# Designing a minibinder against a DUF3168 domain-containing protein

The target is a DUF3168 domain-containing protein from Hyphomicrobiales.

Target sequence: MASPDLELQGAIVAHLKNYAPLTALVGQKIYDRPPATAQEPYVDIGEAQCLRADAECVDGQEVYLTLHAWSTYAGGFMEVKQVADAVVQALHQYPLVLPTNRLVSINHRNTMTFRDPDGITSHAAIRFIAFTERL

Starting binder: QVSADEVIELMRKIVKAKDRREYKRLQIELLDLLNEVLDDFLDDFDESIDGFEEFMEELAEEASDLVSLDYEIVSDDGGVSVDIEIIFKNPRQ

Every structure here, and every gain, loss or tie in binding, is computed rather than measured.

1. Consider Q27E+I84K+F88L. Does it raise, lower or preserve binding? Prediction: Lowers it sharply, so the starting binder remains the parent, the best design so far. Binder Glu27 keeps glutamine's hydrogen bond to target His123 but brings a negative charge near target Asp116. In the binder's pairing strand, Lys84 loses isoleucine's backbone hydrogen bond to target Thr111, while Leu88 retains phenylalanine's contacts. Repulsion and weaker strand pairing may both contribute.

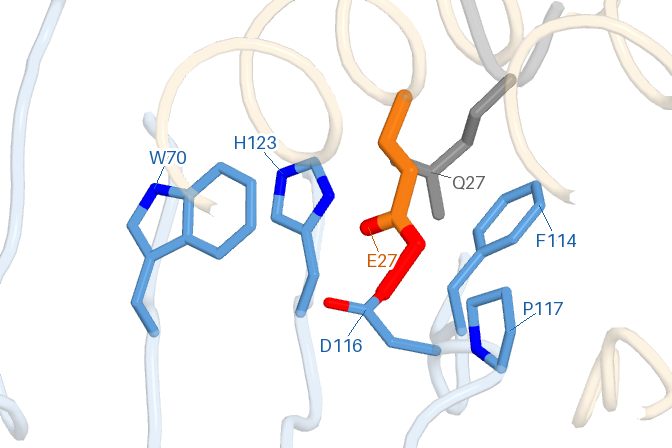
Q27E, with the old side chain gray, the new one orange, and target Trp70, Phe114, Asp116, Pro117 and His123 blue. Each close-up shows one of several predicted models, with close polar atoms joined by dashes; the text follows the consensus of the predictions, so the two can differ.

2. Would dropping V82E from the panel mean missing a better binder? Prediction: No, binding declines. Binder Val82 forms backbone hydrogen bonds with target Arg109 and Thr111, whereas glutamate only grazes target Asn110 and Thr111. Binder Leu42 also leaves target Arg109. The substitution appears to loosen this end of the paired strands.

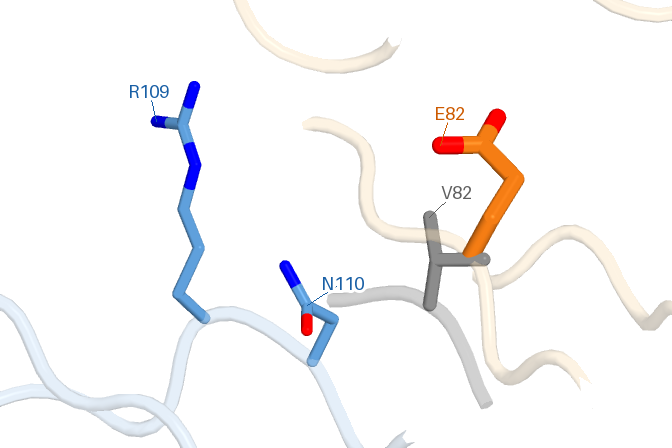
V82E beside target Arg109 and Asn110.

3. Does L34E+I84W+E85D reduce binding? Prediction: Yes, it reduces it. Binder Trp84 preserves the backbone pairing, and Asp85 keeps the salt bridge to target Lys81. Binder Glu34 adds a hydrogen bond to target Asn110 but puts a charge against nonpolar target Met112. Along the binder's second helix, Leu31, Asn35 and Leu38 each lose some packing, which may outweigh new contacts near target Trp70.

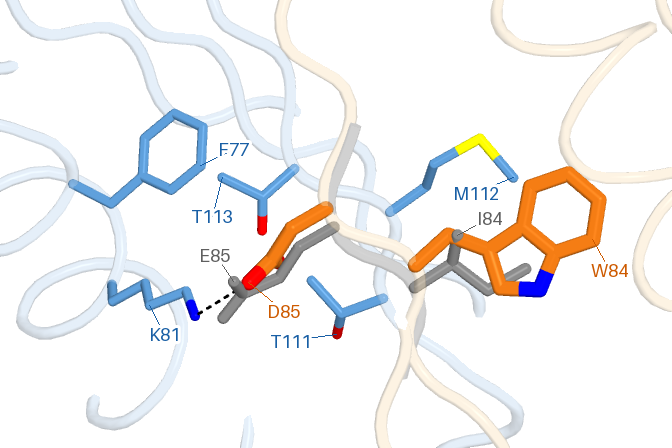
I84W+E85D with target Phe77, Lys81 and Thr111 through Thr113.

4. How would you sum up the binding consequence of L34S+D43L+V82I? Prediction: Steep decline. Binder Leu43 cannot form aspartate's salt bridge to target Arg109, and binder Ile82 loses valine's backbone bonds despite its similar chemistry. Binder Ser34 still touches target Met112, with less nonpolar surface to offer. Any of these changes could contribute.

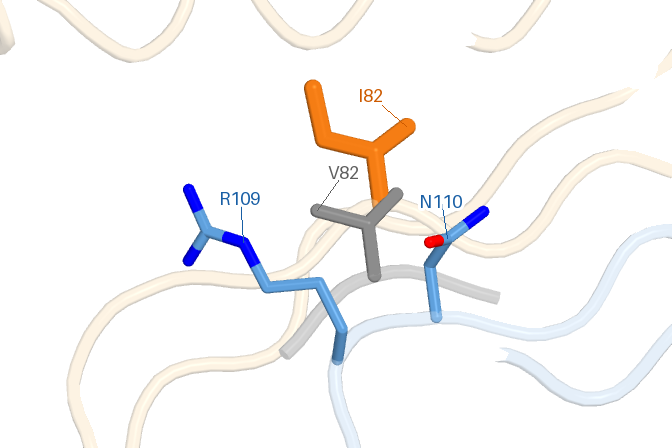
V82I beside target Arg109 and Asn110.

5. If I14L+D39F+I86L were made, would binding suffer? Prediction: Yes, it would. Replacing binder Asp39 removes salt bridges to target Arg109 and Arg127, and the phenylalanine merely brushes target Tyr64. Binder Asn35 and Asp43 lose contacts too. Since binder Leu14 settles against target Pro117 and binder Leu86 keeps the strand contacts, the disrupted polar network is a plausible cause.

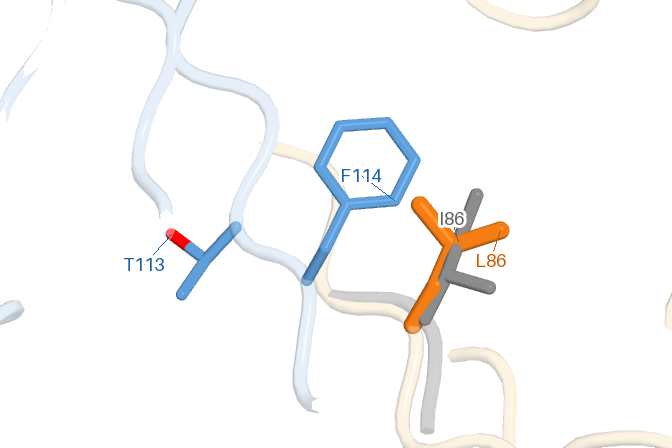
I86L beside target Thr113 and Phe114.

6. Is D39E+E85Y+I86M an upgrade over the parent? Prediction: No, it is a large downgrade. Binder Glu39 bridges to target Arg109 but no longer to Arg127, and binder Tyr85 gives up the salt bridge to target Lys81. Binder Met86 retains isoleucine's contacts, while Leu42 and Asp43 disengage from target Arg109. Lost charge pairing probably matters, though no substitution is isolated.

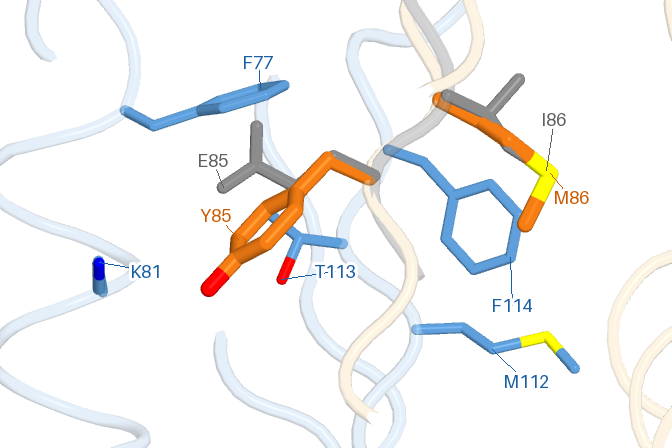
E85Y+I86M with target Phe77, Lys81 and Met112 through Phe114.

7. Consider I86V. Does binding rise, fall or hold? Prediction: It falls. Like isoleucine, binder Val86 bonds with the backbone of target Thr113 and Arg115 and rests against Phe114. Further along, the hydrogen bond to target Thr111 passes from binder Val82 to Asp83. Isoleucine's particular shape may help seat the strand, but the local contacts do not explain the decline.

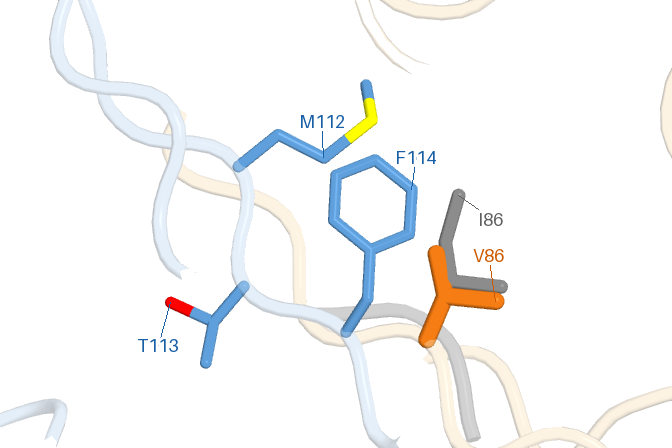
I86V with target Met112, Thr113 and Phe114.

8. Would leaving out L31I+L34I+L42E mean missing a better binder? Prediction: No, it binds about the same, and the parent stays. Both new isoleucines preserve the leucines' packing around target Met112. Binder Glu42 gains a salt bridge to target Arg109 as binder Asp39 loses its own, so gains and losses may cancel.

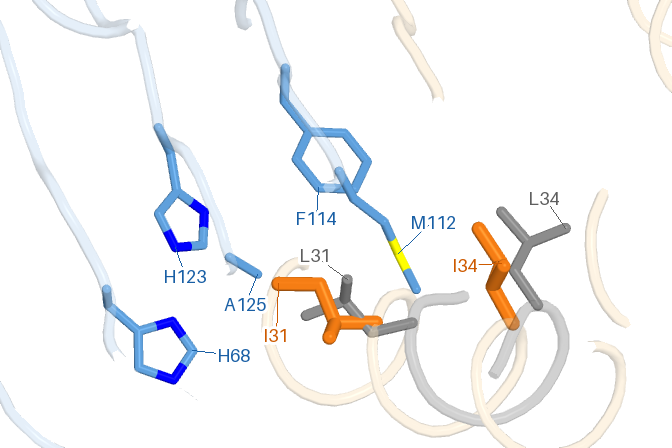
L31I+L34I with target His68, Met112, Phe114, His123 and Ala125.

9. Does G78N+S81L+I84L reduce binding? Prediction: Yes, it does. Binder loop position 78 stays at the fringe of the interface. Binder Leu81 loses serine's contact with target His108, and binder positions 82 and 84 both lose their backbone bonds to target Thr111. This suggests a fraying strand, without singling out one substitution.

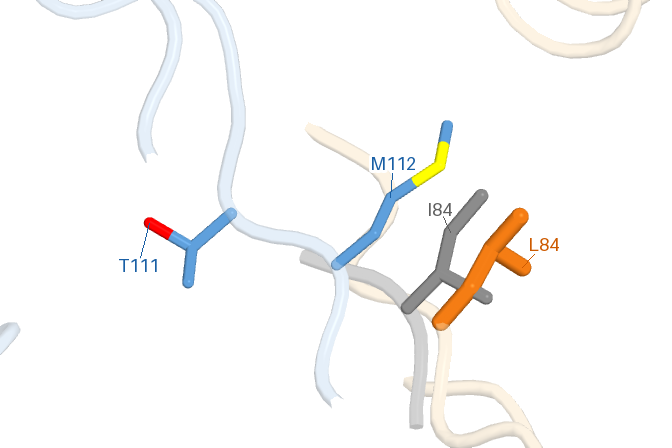
I84L beside target Thr111 and Met112.

10. In brief, what does N35D do to binding? Prediction: A large decline. Binder Asp35 keeps asparagine's hydrogen bond to target Asn110 and turns its contact with target Arg127 into a salt bridge. However, binder Asp39 loses that arginine, and binder Leu38 lifts off target Asn110 and Met112. The new acid seems to compete for an already paired partner at the expense of helix packing.

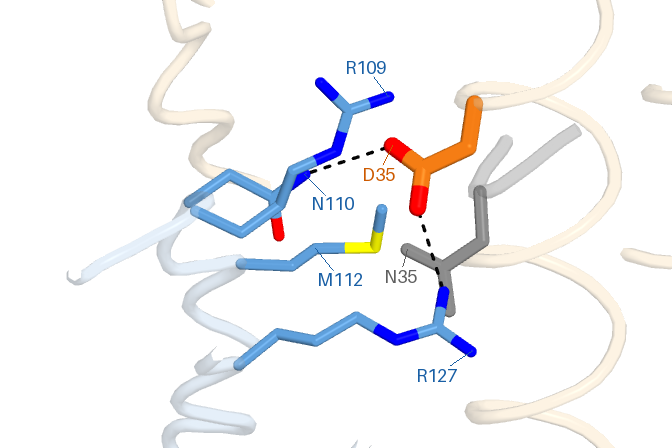
N35D with target Arg109, Asn110, Met112 and Arg127.

11. If S81I+D83N+F88H were made, would binding suffer? Prediction: Yes, it would weaken. Binder Ile81 only skims target His108 and Arg109, where serine sits closely. Binder Asn83 remains marginal, and His88 keeps phenylalanine's contacts with target Arg115 and Pro117. Binder Leu38 and Leu42 lose target Met112 and Arg109 respectively, so looser packing may be responsible.

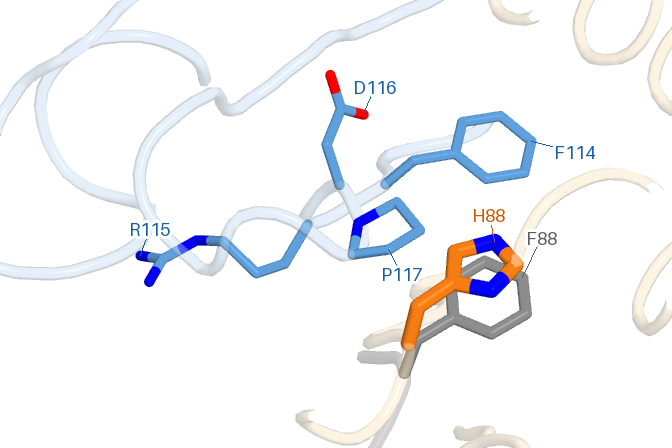
F88H with target Phe114 through Pro117.

12. Is L38I an upgrade over the parent? Prediction: No, it is a sideways move, and the parent is unchanged. Binder Ile38 still touches target Asn110 but not Met112, and binder Leu42 slips off target Arg109. Those two contacts appear dispensable when the rest of the interface holds.

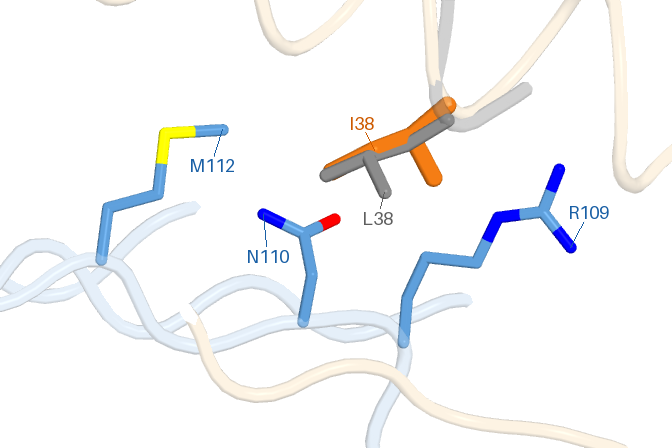
L38I with target Arg109, Asn110 and Met112.

13. Consider N35E. Does it raise, lower or preserve binding? Prediction: Lowers it greatly. Binder Glu35 forms salt bridges with target Arg109 and Arg127. Yet, as with N35D, binder Asp39 loses target Arg127 and binder Leu38 loses its packing. Two acids of different lengths cause similar disruption, which points to the charge itself.

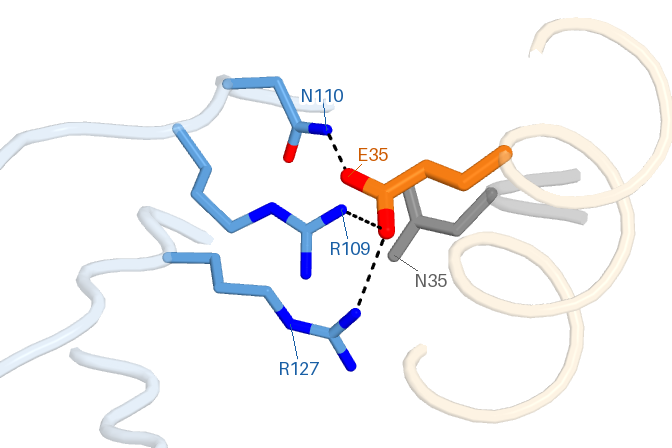
N35E with target Arg109, Asn110 and Arg127, the old binder overlaid on the new pose.

14. Would dropping I28M mean missing a better binder? Prediction: Yes, it binds better, and this variant becomes the parent. Ile28, in the binder's second helix, has no lasting target contact, whereas methionine lies against target His68. Its longer, flexible side chain probably reaches a surface that isoleucine cannot. Binder Ile14 also gains packing against target Pro117.

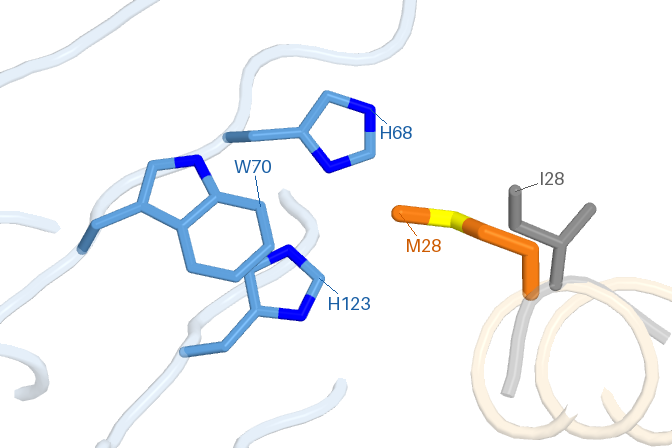
I28M with target His68, Trp70 and His123.

15. Does D39E+G78S+I86M reduce binding relative to the new parent? Prediction: Yes, it reduces it, so the I28M parent stays. Binder Ser78 gains a hydrogen bond to target His108, but binder Glu39 again misses target Arg127, and binder Met86 loses the backbone bond to target Thr113. The whole binder shifts, its Arg20 trading target Asp116 for Glu40, so the cause is hard to assign.

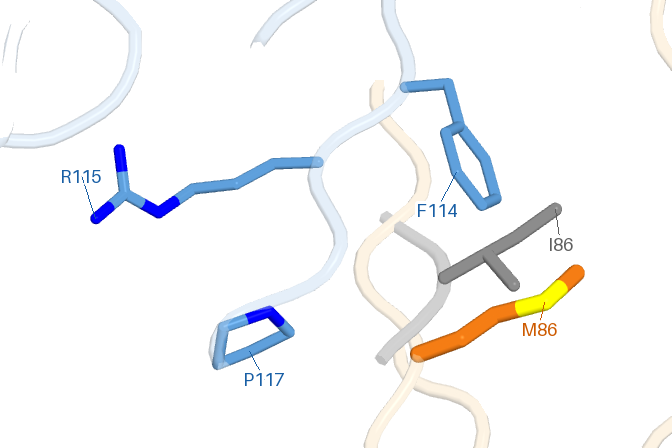
I86M with target Phe114, Arg115 and Pro117, the old binder overlaid on the new pose.

16. What is the binding consequence of L38I+D40A+D83Y? Prediction: Improvement. All three substitutions are kept. Binder Tyr83 exchanges aspartate's hydrogen bond to target Thr111 for packing against target His108 and Thr111, and binder Ser81 gains a hydrogen bond to that histidine. Binder Ile38 still touches target Asn110, while binder position 40 has no stable contact before or after. The aromatic ring is a plausible source of the gain, but no variant tests it alone.

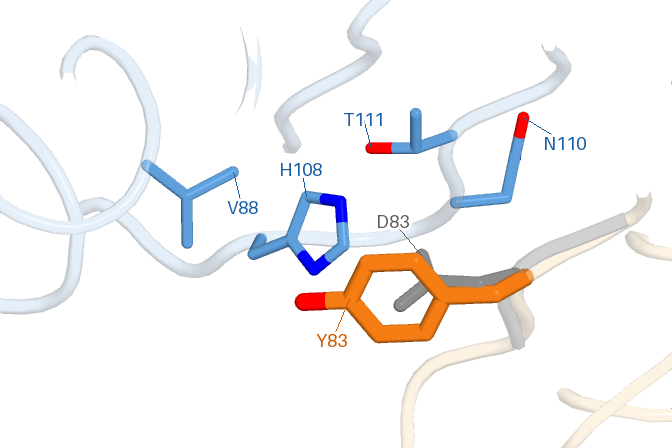
D83Y with target Val88, His108, Asn110 and Thr111.

The best design by predicted binding carries I28M+L38I+D40A+D83Y, and its interface is modelled with confidence.

Final binder: QVSADEVIELMRKIVKAKDRREYKRLQMELLDLLNEVIDAFLDDFDESIDGFEEFMEELAEEASDLVSLDYEIVSDDGGVSVYIEIIFKNPRQ

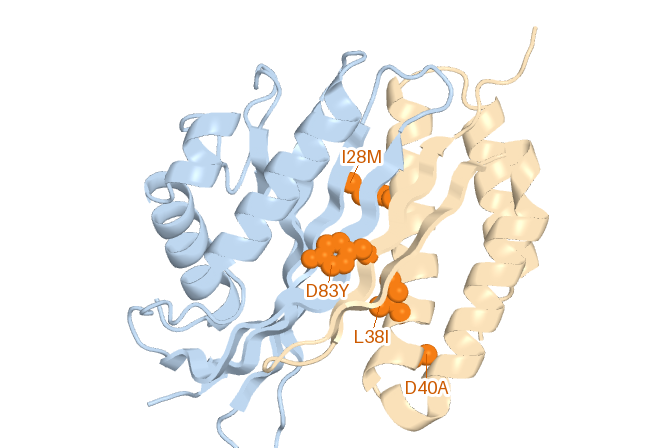
The final complex, with the target pale blue, the binder pale orange and the substituted side chains as orange spheres.

What does this target want from a binder? The predictions favor a strand whose Val82, Ile84, Ile86 and Phe88 pair with the target backbone from Arg109 to Arg115. Shape seems to matter, since even I86V lowers predicted binding. Along that strand they favor small, polar Ser81, acidic Glu85 facing target Lys81, and possibly an aromatic residue at 83.

On the binder's second helix, the predictions favor methionine at 28 reaching target His68, and nonpolar side chains at 31, 34 and 38 over target Asn110, Met112 and Phe114, with isoleucine tolerated. They also favor neutral Gln27 and Asn35, with Asp39 bridging target Arg109 and Arg127 and binder Asp43 joining it at Arg109, though much of this evidence comes from combined substitutions. They argue against acids at binder positions 35 and 82, replacing Asp39, and loosening the strand pairing. A new salt bridge is not necessarily a gain when it displaces an existing one.